# Mutating a minibinder against SecB

The target is the preprotein translocase subunit SecB from Flavobacteriaceae.

Target sequence: MSKKFDPTKLKIIEFKIVKGEIEAPYEFDSTVIDNYETNMSFNSSFNIEKSIVKANMGFSIETASSSNQKEATAKFDFVYLFKVDNLEEIIGEENDDDMIYIKNLLTAIAAISFSTSRGVLLTRLQGTSMKDYILSVIDPGNLLDEWAESIELSE

Starting binder: MERRIKIIPLEKDEDYYEYELIVTGKDEGKPRRYIVIYVTSSDEERALKLILKLFKIFKEKLEEKEQ

Structure prediction before any mutation:
């Protein structure tokens, strides 16, 4: 019996933009932008009984200019709901040490969410001071390794 | 190691179990990488099974990066 990831059993059932902010000074000069700094975050929630996986994608983007101008910023939060018809088969049995199917599911969810977010950001930043921003291309196998949210830990 | 993985059992109703897995790391002395995953089930064994497998996955990935 195969527990392989099966794309016919994975569906995006909902997408929402739950945060969208762009701030820039009226006098912001986009022609002197040298670089964009992006911070990304990934949060997920598995509901086993409903076979639903929620993915939350956060983006914090700031310009870095060659001039001394106040930089432009953007913050976006996207929520994806996935229905995974064979979720319990992917999870497997308690004594099953083979994690490949869970890893493949996570990678697929992350890759789909990241790629879709690139398209959404492209459209949402049109007509703004950040119109030339393009979310980078990343190897899907390494995608979860590259995501982080900066926090200050108190321990 | 600079990086930590925690599993946190969250408050539960009688027939509802939830676990939180938090993965943190440090870049230049500050925590910079952060993955939060929640697993919920009405059956504690099912929730534990998944969260422990997720823990193994992220622990393995962290060890690969430290080479």
């Amino acid at each position: 019996m195969s527990k392989k990831f099966d794309p016919t059993k994975l569906k995006i059932i909902e997408f929402k933009i739950v945060k969208g902010e762009i701030e820039a000074p009226y006098e912001f000069d986009s022609t002197v932008i040298d670089n964009y700094e992006t911070n990304m975050s990934f949060n997920s929630s598995f509901n086993i009984e409903k076979s639903i996986v929620k993915a939350n994608m956060g983006f914090s983007i700031e310009t870095a200019s060659s001039s001394n101008q106040k930089e432009a910023t953007a913050k976006f939060d996207f929520v994806y709901l996935f229905k995974v018809d064979n979720l319990e088969e992917i999870i497997g049995e308690e004594n099953d040490d083979d994690m490949i199917y869970i890893k493949n599911l996570l990678t697929a969810i992350a890759a789909i969410s990241f790629s879709t977010s690139r398209g959404v950001l492209l459209t949402r930043l049109q007509g703004t001071s950040m119109k030339d921003y393009i979310l980078s291309v990343i190897d899907p196998g390494n995608l979860l390794d590259e995501w982080a949210e900066s926090i200050e830990l108190s321990e | 190691m600079e990086r930590r993985i925690k599993i946190i059992p969250l408050e539960k109703d009688e027939d509802y179990y939830e676990y939180e897995l938090i993965v943190t790391g440090k870049d230049e002395g500050k925590p910079r990488r952060y993955i939060v995953i929640y697993v919920t089930s009405s059956d504690e064994e099912r929730a534990l099974k998944l969260i422990l497998k997720l823990f193994k996955i992220f622990k393995e990935k962290l060890e690969e990066k430290e080479q």

Every structure and every effect on binding described here comes from computation, not from experiment.

## Round 1

Mutating the binder's Ser42 to Glu and Arg46 to Lys is predicted to stabilize the complex, and this becomes the working design. Loop residue 42 keeps its backbone hydrogen bond to SecB's Glu49 but trades a side-chain bond for packing, bringing like charges close. In the helix, Lys46 bridges only to the target's Glu88, now also packing against it, whereas arginine reached Glu49 too. These contacts do not readily explain the gain.

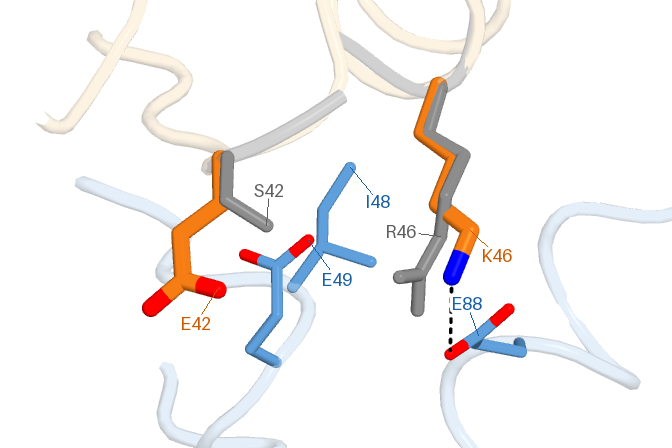
Ser42 to Glu and Arg46 to Lys, with old side chains gray, new ones orange and the target's Ile48, Glu49 and Glu88 blue. In every panel, a dashed line is a polar contact in that particular model; the text follows the consensus of the predictions, so the two can differ.

## Round 2

With Arg3 to Phe and Val36 to Tyr, predicted affinity is lower, and both are dropped. Position 3, in the first strand, has no lasting target contact either way. Tyr36, in the third strand, keeps valine's backbone pairing with SecB's Ser44 and adds packing on Asn43, leaving no evident cause for the loss.

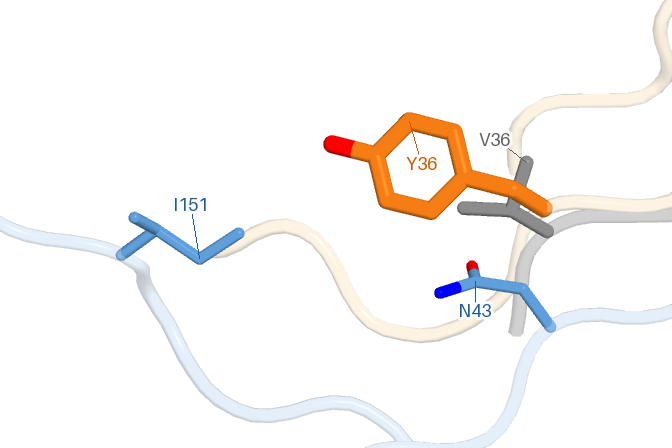
Val36 to Tyr near the target's Asn43 and Ile151.

## Round 3

Arg3 to Phe together with Gly25 to Met ranks higher, and both join the working design. Phe3 still makes no steady contact. Met25, in the second strand, reaches SecB's Ala148, which glycine did not. This added nonpolar contact is a plausible source of the gain, though it is not tested alone.

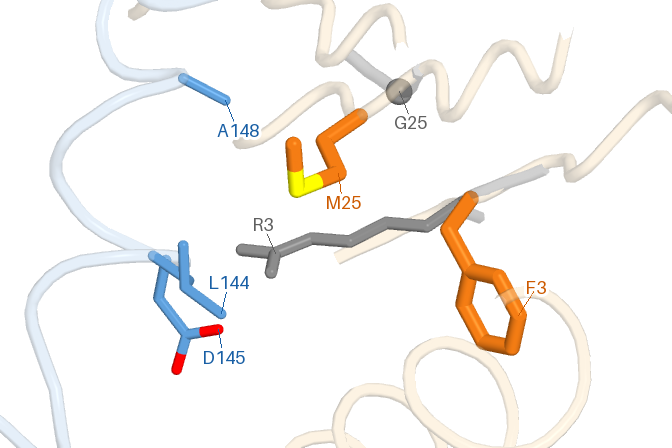
Arg3 to Phe and Gly25 to Met, with the target's Leu144, Asp145 and Ala148.

## Round 4

Ile35 to Met and Tyr38 to Leu bring a large predicted loss and are discarded. In the third strand, residue 35 shifts from SecB's Ala148 to Trp147 and Ile151. Leu38 retains the backbone bonds to the target's Ser44 and Phe46 and the packing on Ser45. Both original side chains favor strands, so their replacements may support the sheet less well.

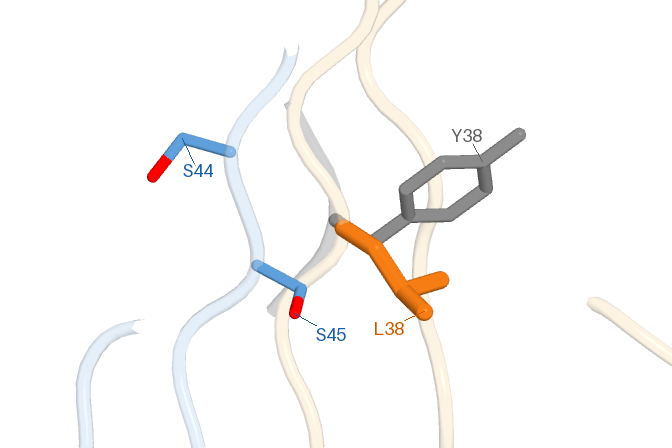
Tyr38 to Leu beside the target's Ser44 and Ser45.

## Round 5

Changing Arg33 to Asn and Lys49 to Arg is predicted to diminish binding, so the working design stands. Arg33, in the third strand, hydrogen-bonds to the backbone of SecB's Ala148 and lies against Ala148 and Glu149; the shorter asparagine loses all of this. In the helix, Arg49 keeps the bond to the target's Gly92 backbone but stops packing on Ile91 and Gly92.

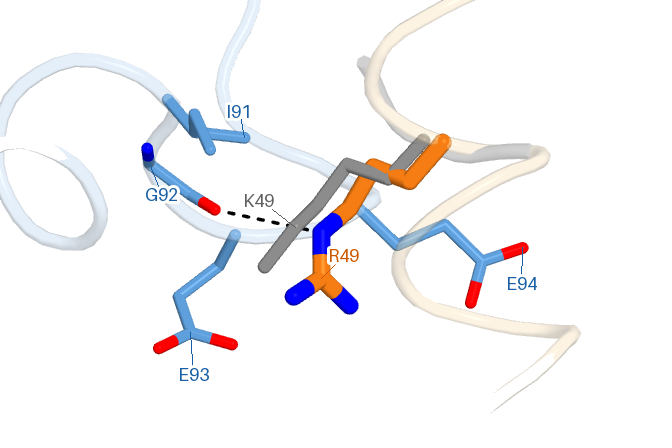
Lys49 to Arg beside the target's Ile91, Gly92, Glu93 and Glu94.

## Round 6

Val39 to Ala with Leu50 to Ser ranks far lower and is rejected. Strand residue Val39 and helix residue Leu50 both cover SecB's Phe46 and Ile48, with Leu50 also touching Ile91. Alanine only grazes Phe46, and serine loses it. Small side chains probably leave this hydrophobic patch underfilled.

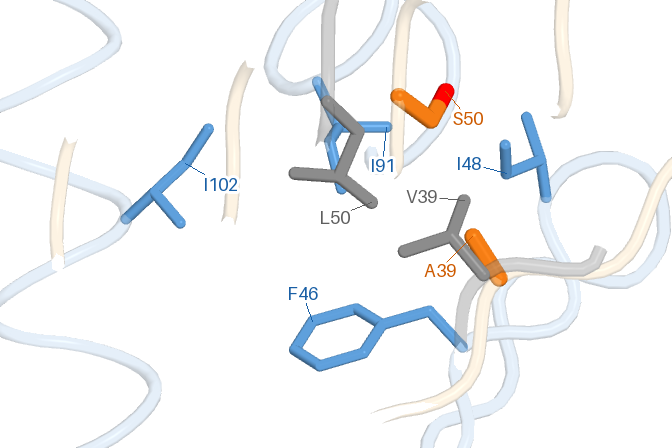
Val39 to Ala and Leu50 to Ser, with the target's Phe46, Ile48, Ile91 and Ile102.

## Round 7

Arg32 to Phe and Leu50 to Asn are predicted to destabilize the complex greatly, and neither is kept. Loop residue Arg32 only brushes SecB's Ile151 and Glu152, while Leu50 sits on the hydrophobic patch. A polar amide there may be costly, but the mutant cannot be placed reliably, so its contacts are unknown.

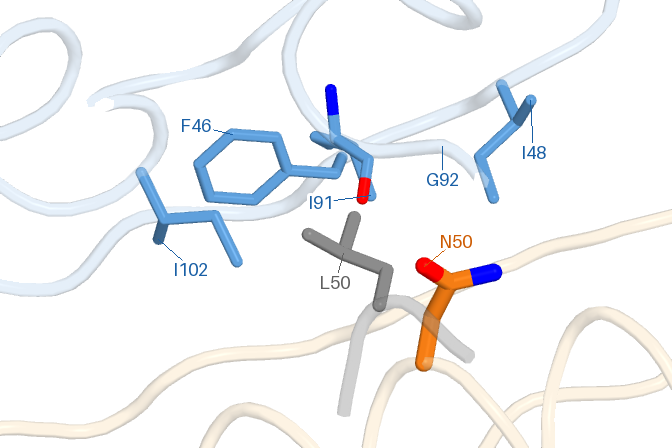
Leu50 to Asn, with the target's Phe46, Ile48, Ile91 and Ile102.

## Round 8

For Arg33 to Tyr plus Lys61 to Gln, predicted affinity is lower, and the pair is set aside. Tyr33 holds none of arginine's contacts. In the helix, neutral Gln61 rests on SecB's Leu144 and gives up lysine's salt bridge to Asp145. Both changes remove a positive charge facing an acidic loop, which may explain the loss.

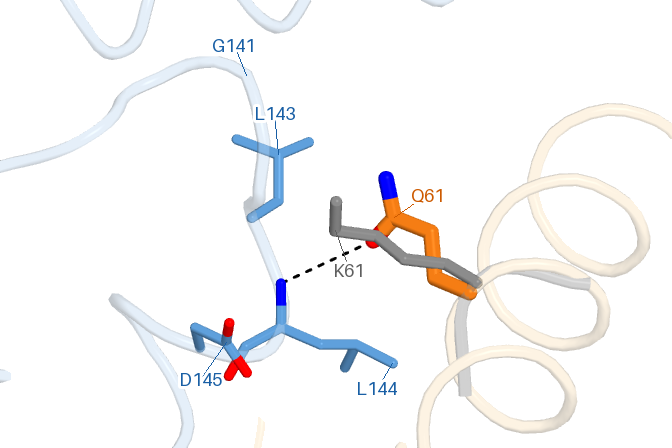
Lys61 to Gln near the target's Gly141, Leu144 and Asp145.

## Round 9

Ala47 to Val and Leu50 to Ile, both in the helix, rank far lower and are not adopted. Valine loses alanine's faint contact with SecB's Ile48. Ile50 keeps the target's Ile48 and Ile91 but, like serine, misses Phe46. Leucine's shape may matter as well as its hydrophobicity, and two β-branched residues may also strain the helix.

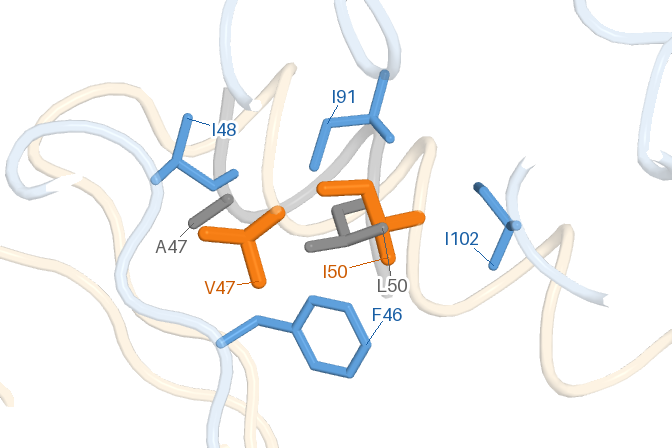
Ala47 to Val and Leu50 to Ile, with the target's Phe46, Ile48 and Ile91.

## Round 10

A large predicted loss follows Ile35 to Met and Lys56 to Glu, leaving the working design unchanged. Met35 adds SecB's Trp147 to its Ala148 contact. Helix residue Lys56 lies loosely by the target's Asp97 and Met99, whereas glutamate packs on Met99 alone. A negative charge probably suits this acidic loop poorly, and the binder's Lys49 also loses hold of SecB's Ile91 and Gly92.

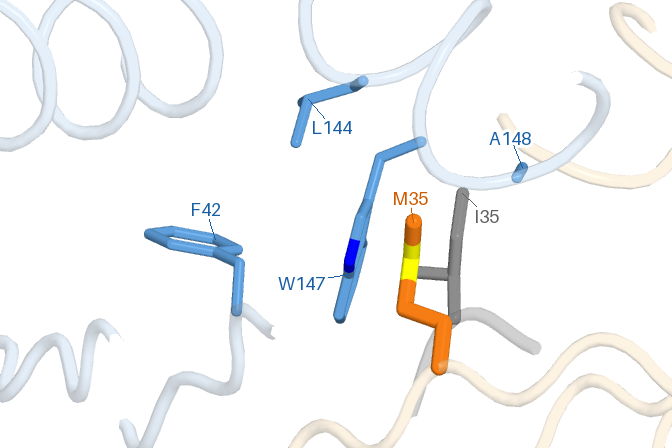
Ile35 to Met near the target's Leu144, Trp147 and Ala148.

## Round 11

Val36 to Tyr with Glu45 to Asp leaves predicted affinity about the same, and the working design stays. Residue 36 pairs with SecB's Ser44 through its backbone, with either side chain. Helix position 45 makes no steady target contact as either acid.

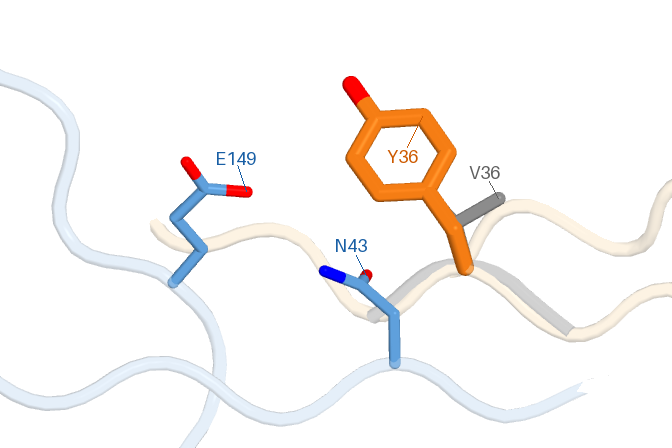
Val36 to Tyr near the target's Asn43 and Glu149.

## Round 12

Arg33 to Phe and Tyr34 to Trp are predicted to diminish binding sharply and are dropped. Phe33 packs on SecB's Trp147 but cannot make arginine's hydrogen bond to Ala148. Next along the strand, Tyr34 lightly touches the target's Phe42 and Ile151, and tryptophan only skims Ser41, Phe42 and Asn43. Aromatic bulk seems a poor substitute for the polar contact.

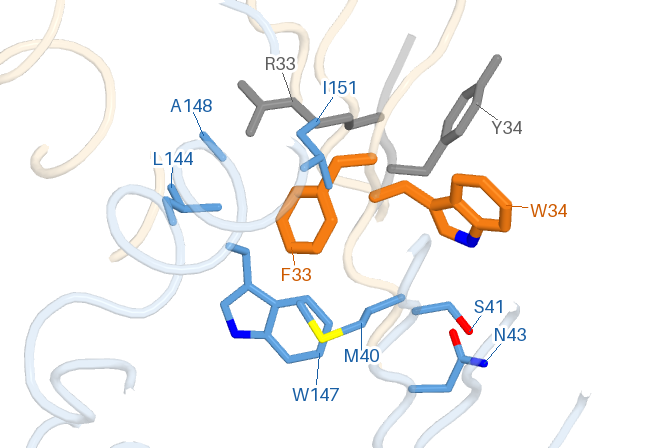
Arg33 to Phe and Tyr34 to Trp, with the target's Ser41, Asn43, Trp147, Ala148 and Ile151.

## Round 13

The combination of Arg33 to Tyr and Ile35 to Val ranks far lower and is discarded. Both new side chains still touch SecB's Ala148, but the hydrogen bond and the Glu149 contact vanish. Valine's smaller size may add to the cost.

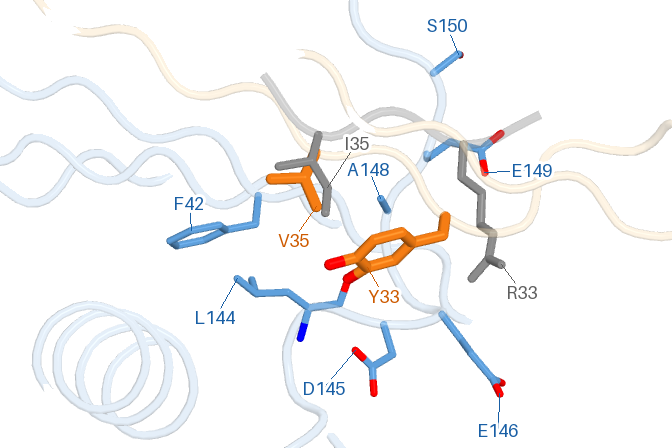
Arg33 to Tyr and Ile35 to Val, with the target's Asp145, Ala148 and Glu149.

## Round 14

Arg33 to Glu and Lys65 to Glu give a predicted loss and are not kept. Glu33 has no lasting target contact. Near the helix's end, Lys65 packs on SecB's Asp145, while glutamate merely grazes Asp145 and Ala148. Repulsion from the acidic loop is a likely cause.

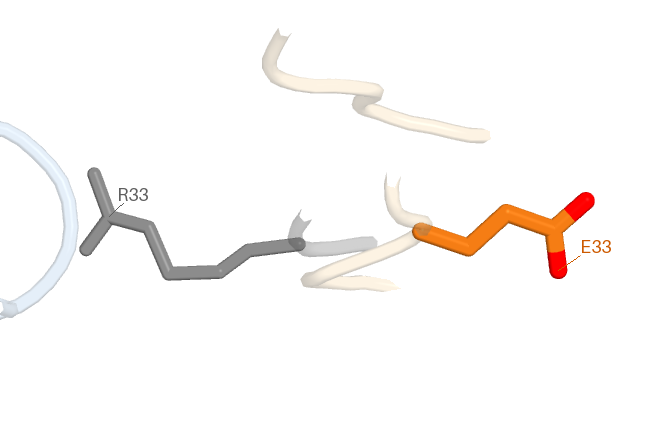
Arg33 to Glu, with the old binder laid onto the new pose and no target residue near enough to draw.

## Round 15

Mutating Glu42 to Ser and Lys46 to Arg lowers predicted affinity, so Glu42 and Lys46 remain. This reversal of round 1 restores the side-chain hydrogen bond and salt bridge to SecB's Glu49 but loses packing on Glu49 and Glu88. The two rounds agree that extra polar bonds need not improve a design.

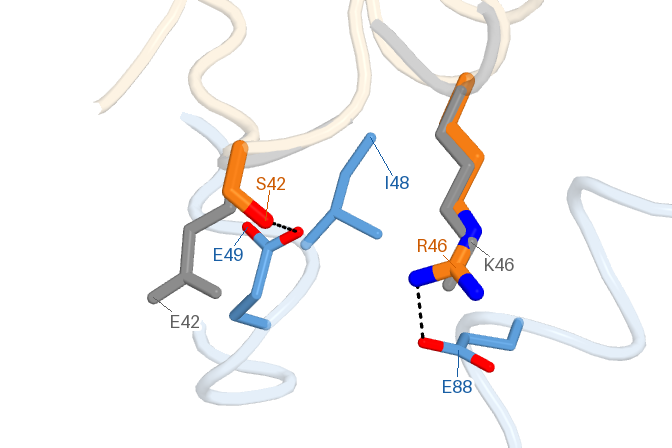
Glu42 to Ser and Lys46 to Arg, with the target's Ile48, Glu49 and Glu88.

## Round 16

Tyr38 to Asp with Lys56 to Glu is predicted to destabilize the complex strongly and is rejected. Asp38 preserves the pairing with SecB's Ser44 and Phe46, though aspartate generally suits strands poorly. As in round 10, Glu56 packs on the target's Met99 and the binder's Lys49 loses Ile91 and Gly92, suggesting that the charge reversal disturbs this region.

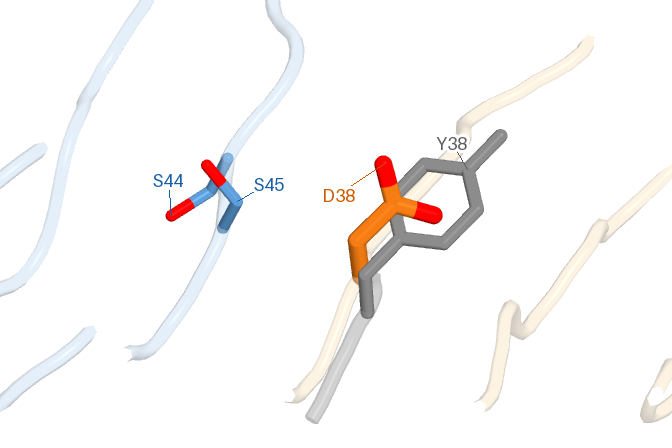
Tyr38 to Asp beside the target's Ser44 and Ser45.

## Round 17

Glu45 to His and Ala47 to Gly rank far lower, and the working design is retained. Position 45 stays clear of the target, and glycine brushes SecB's Ile48 much as alanine does. The contacts do not explain the drop; glycine may weaken the helix.

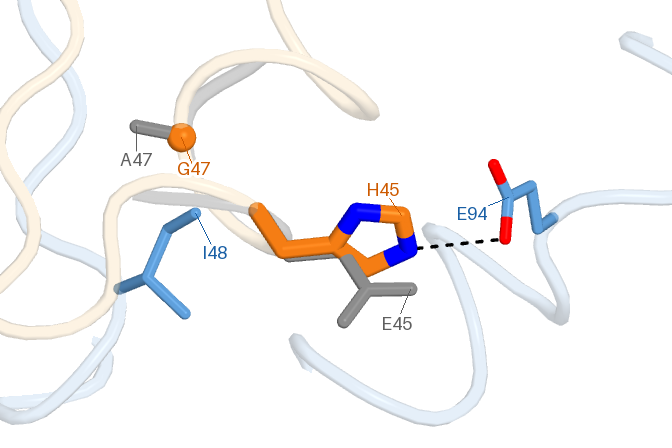
Glu45 to His and Ala47 to Gly, with the target's Ile48 and Glu94.

## Round 18

Lys30 to Arg and Phe58 to Tyr are predicted to boost binding, and both enter the working design. Loop residue 30 goes from no steady contact to a light touch on SecB's Glu146. In the helix, Tyr58 keeps phenylalanine's packing on the target's Leu144 and adds a hydrogen bond to its backbone. The new hydroxyl plausibly helps, although the mutations are not separated.

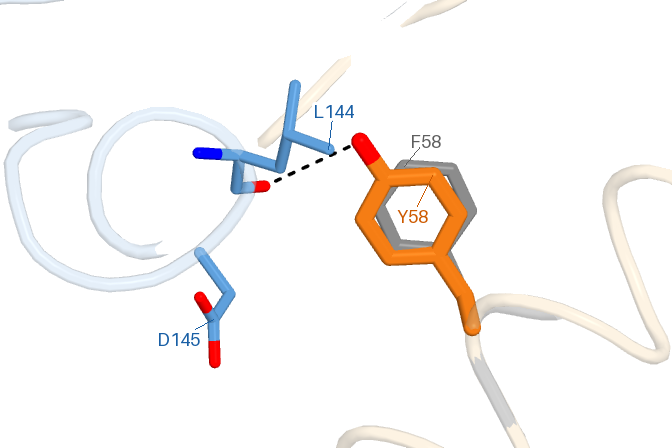
Phe58 to Tyr beside the target's Leu144 and Asp145.

## The final design

The best design carries the mutations of rounds 1, 3 and 18. It ranks far higher than the start, and its interface is confidently predicted.

Final binder: MEFRIKIIPLEKDEDYYEYELIVTMKDEGRPRRYIVIYVTSEDEEKALKLILKLFKIYKEKLEEKEQ

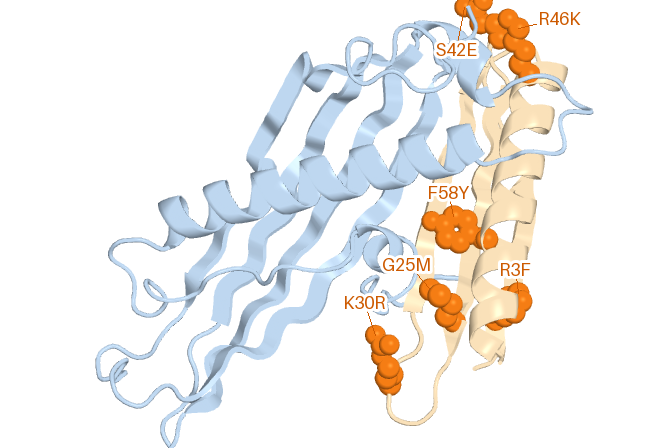
The whole final complex, with the target pale blue, the binder pale orange and side chains that differ from the start as orange spheres.

## What SecB wants from a binder

The predictions favor a binder strand whose residues 36, 38 and 40 pair through the backbone with SecB's Ser44, Phe46 and Ile48, with strand-friendly side chains such as Ile35 and Tyr38. They favor hydrophobic Val39 and Leu50 over the target's Phe46 and Ile48, with Leu50 also reaching Ile91. Beside these, the binder's Glu42 and Lys46 are preferred as a pair.

Around this core, the favored designs present long, positive side chains to the target's loops: Lys49 and Lys53 toward SecB's residues 91 to 94, and Arg33, Lys61 and Lys65 toward residues 145 to 149. The binder's Met25 and Tyr58 add contacts at the target's Asp145 and Leu144 in the final model.

The predictions disfavor designs that replace the binder's Arg33 or Leu50, put acids at 56 or 65, or exchange Ala47 for glycine or valine. Since all mutations come in pairs, each single-position preference remains an inference.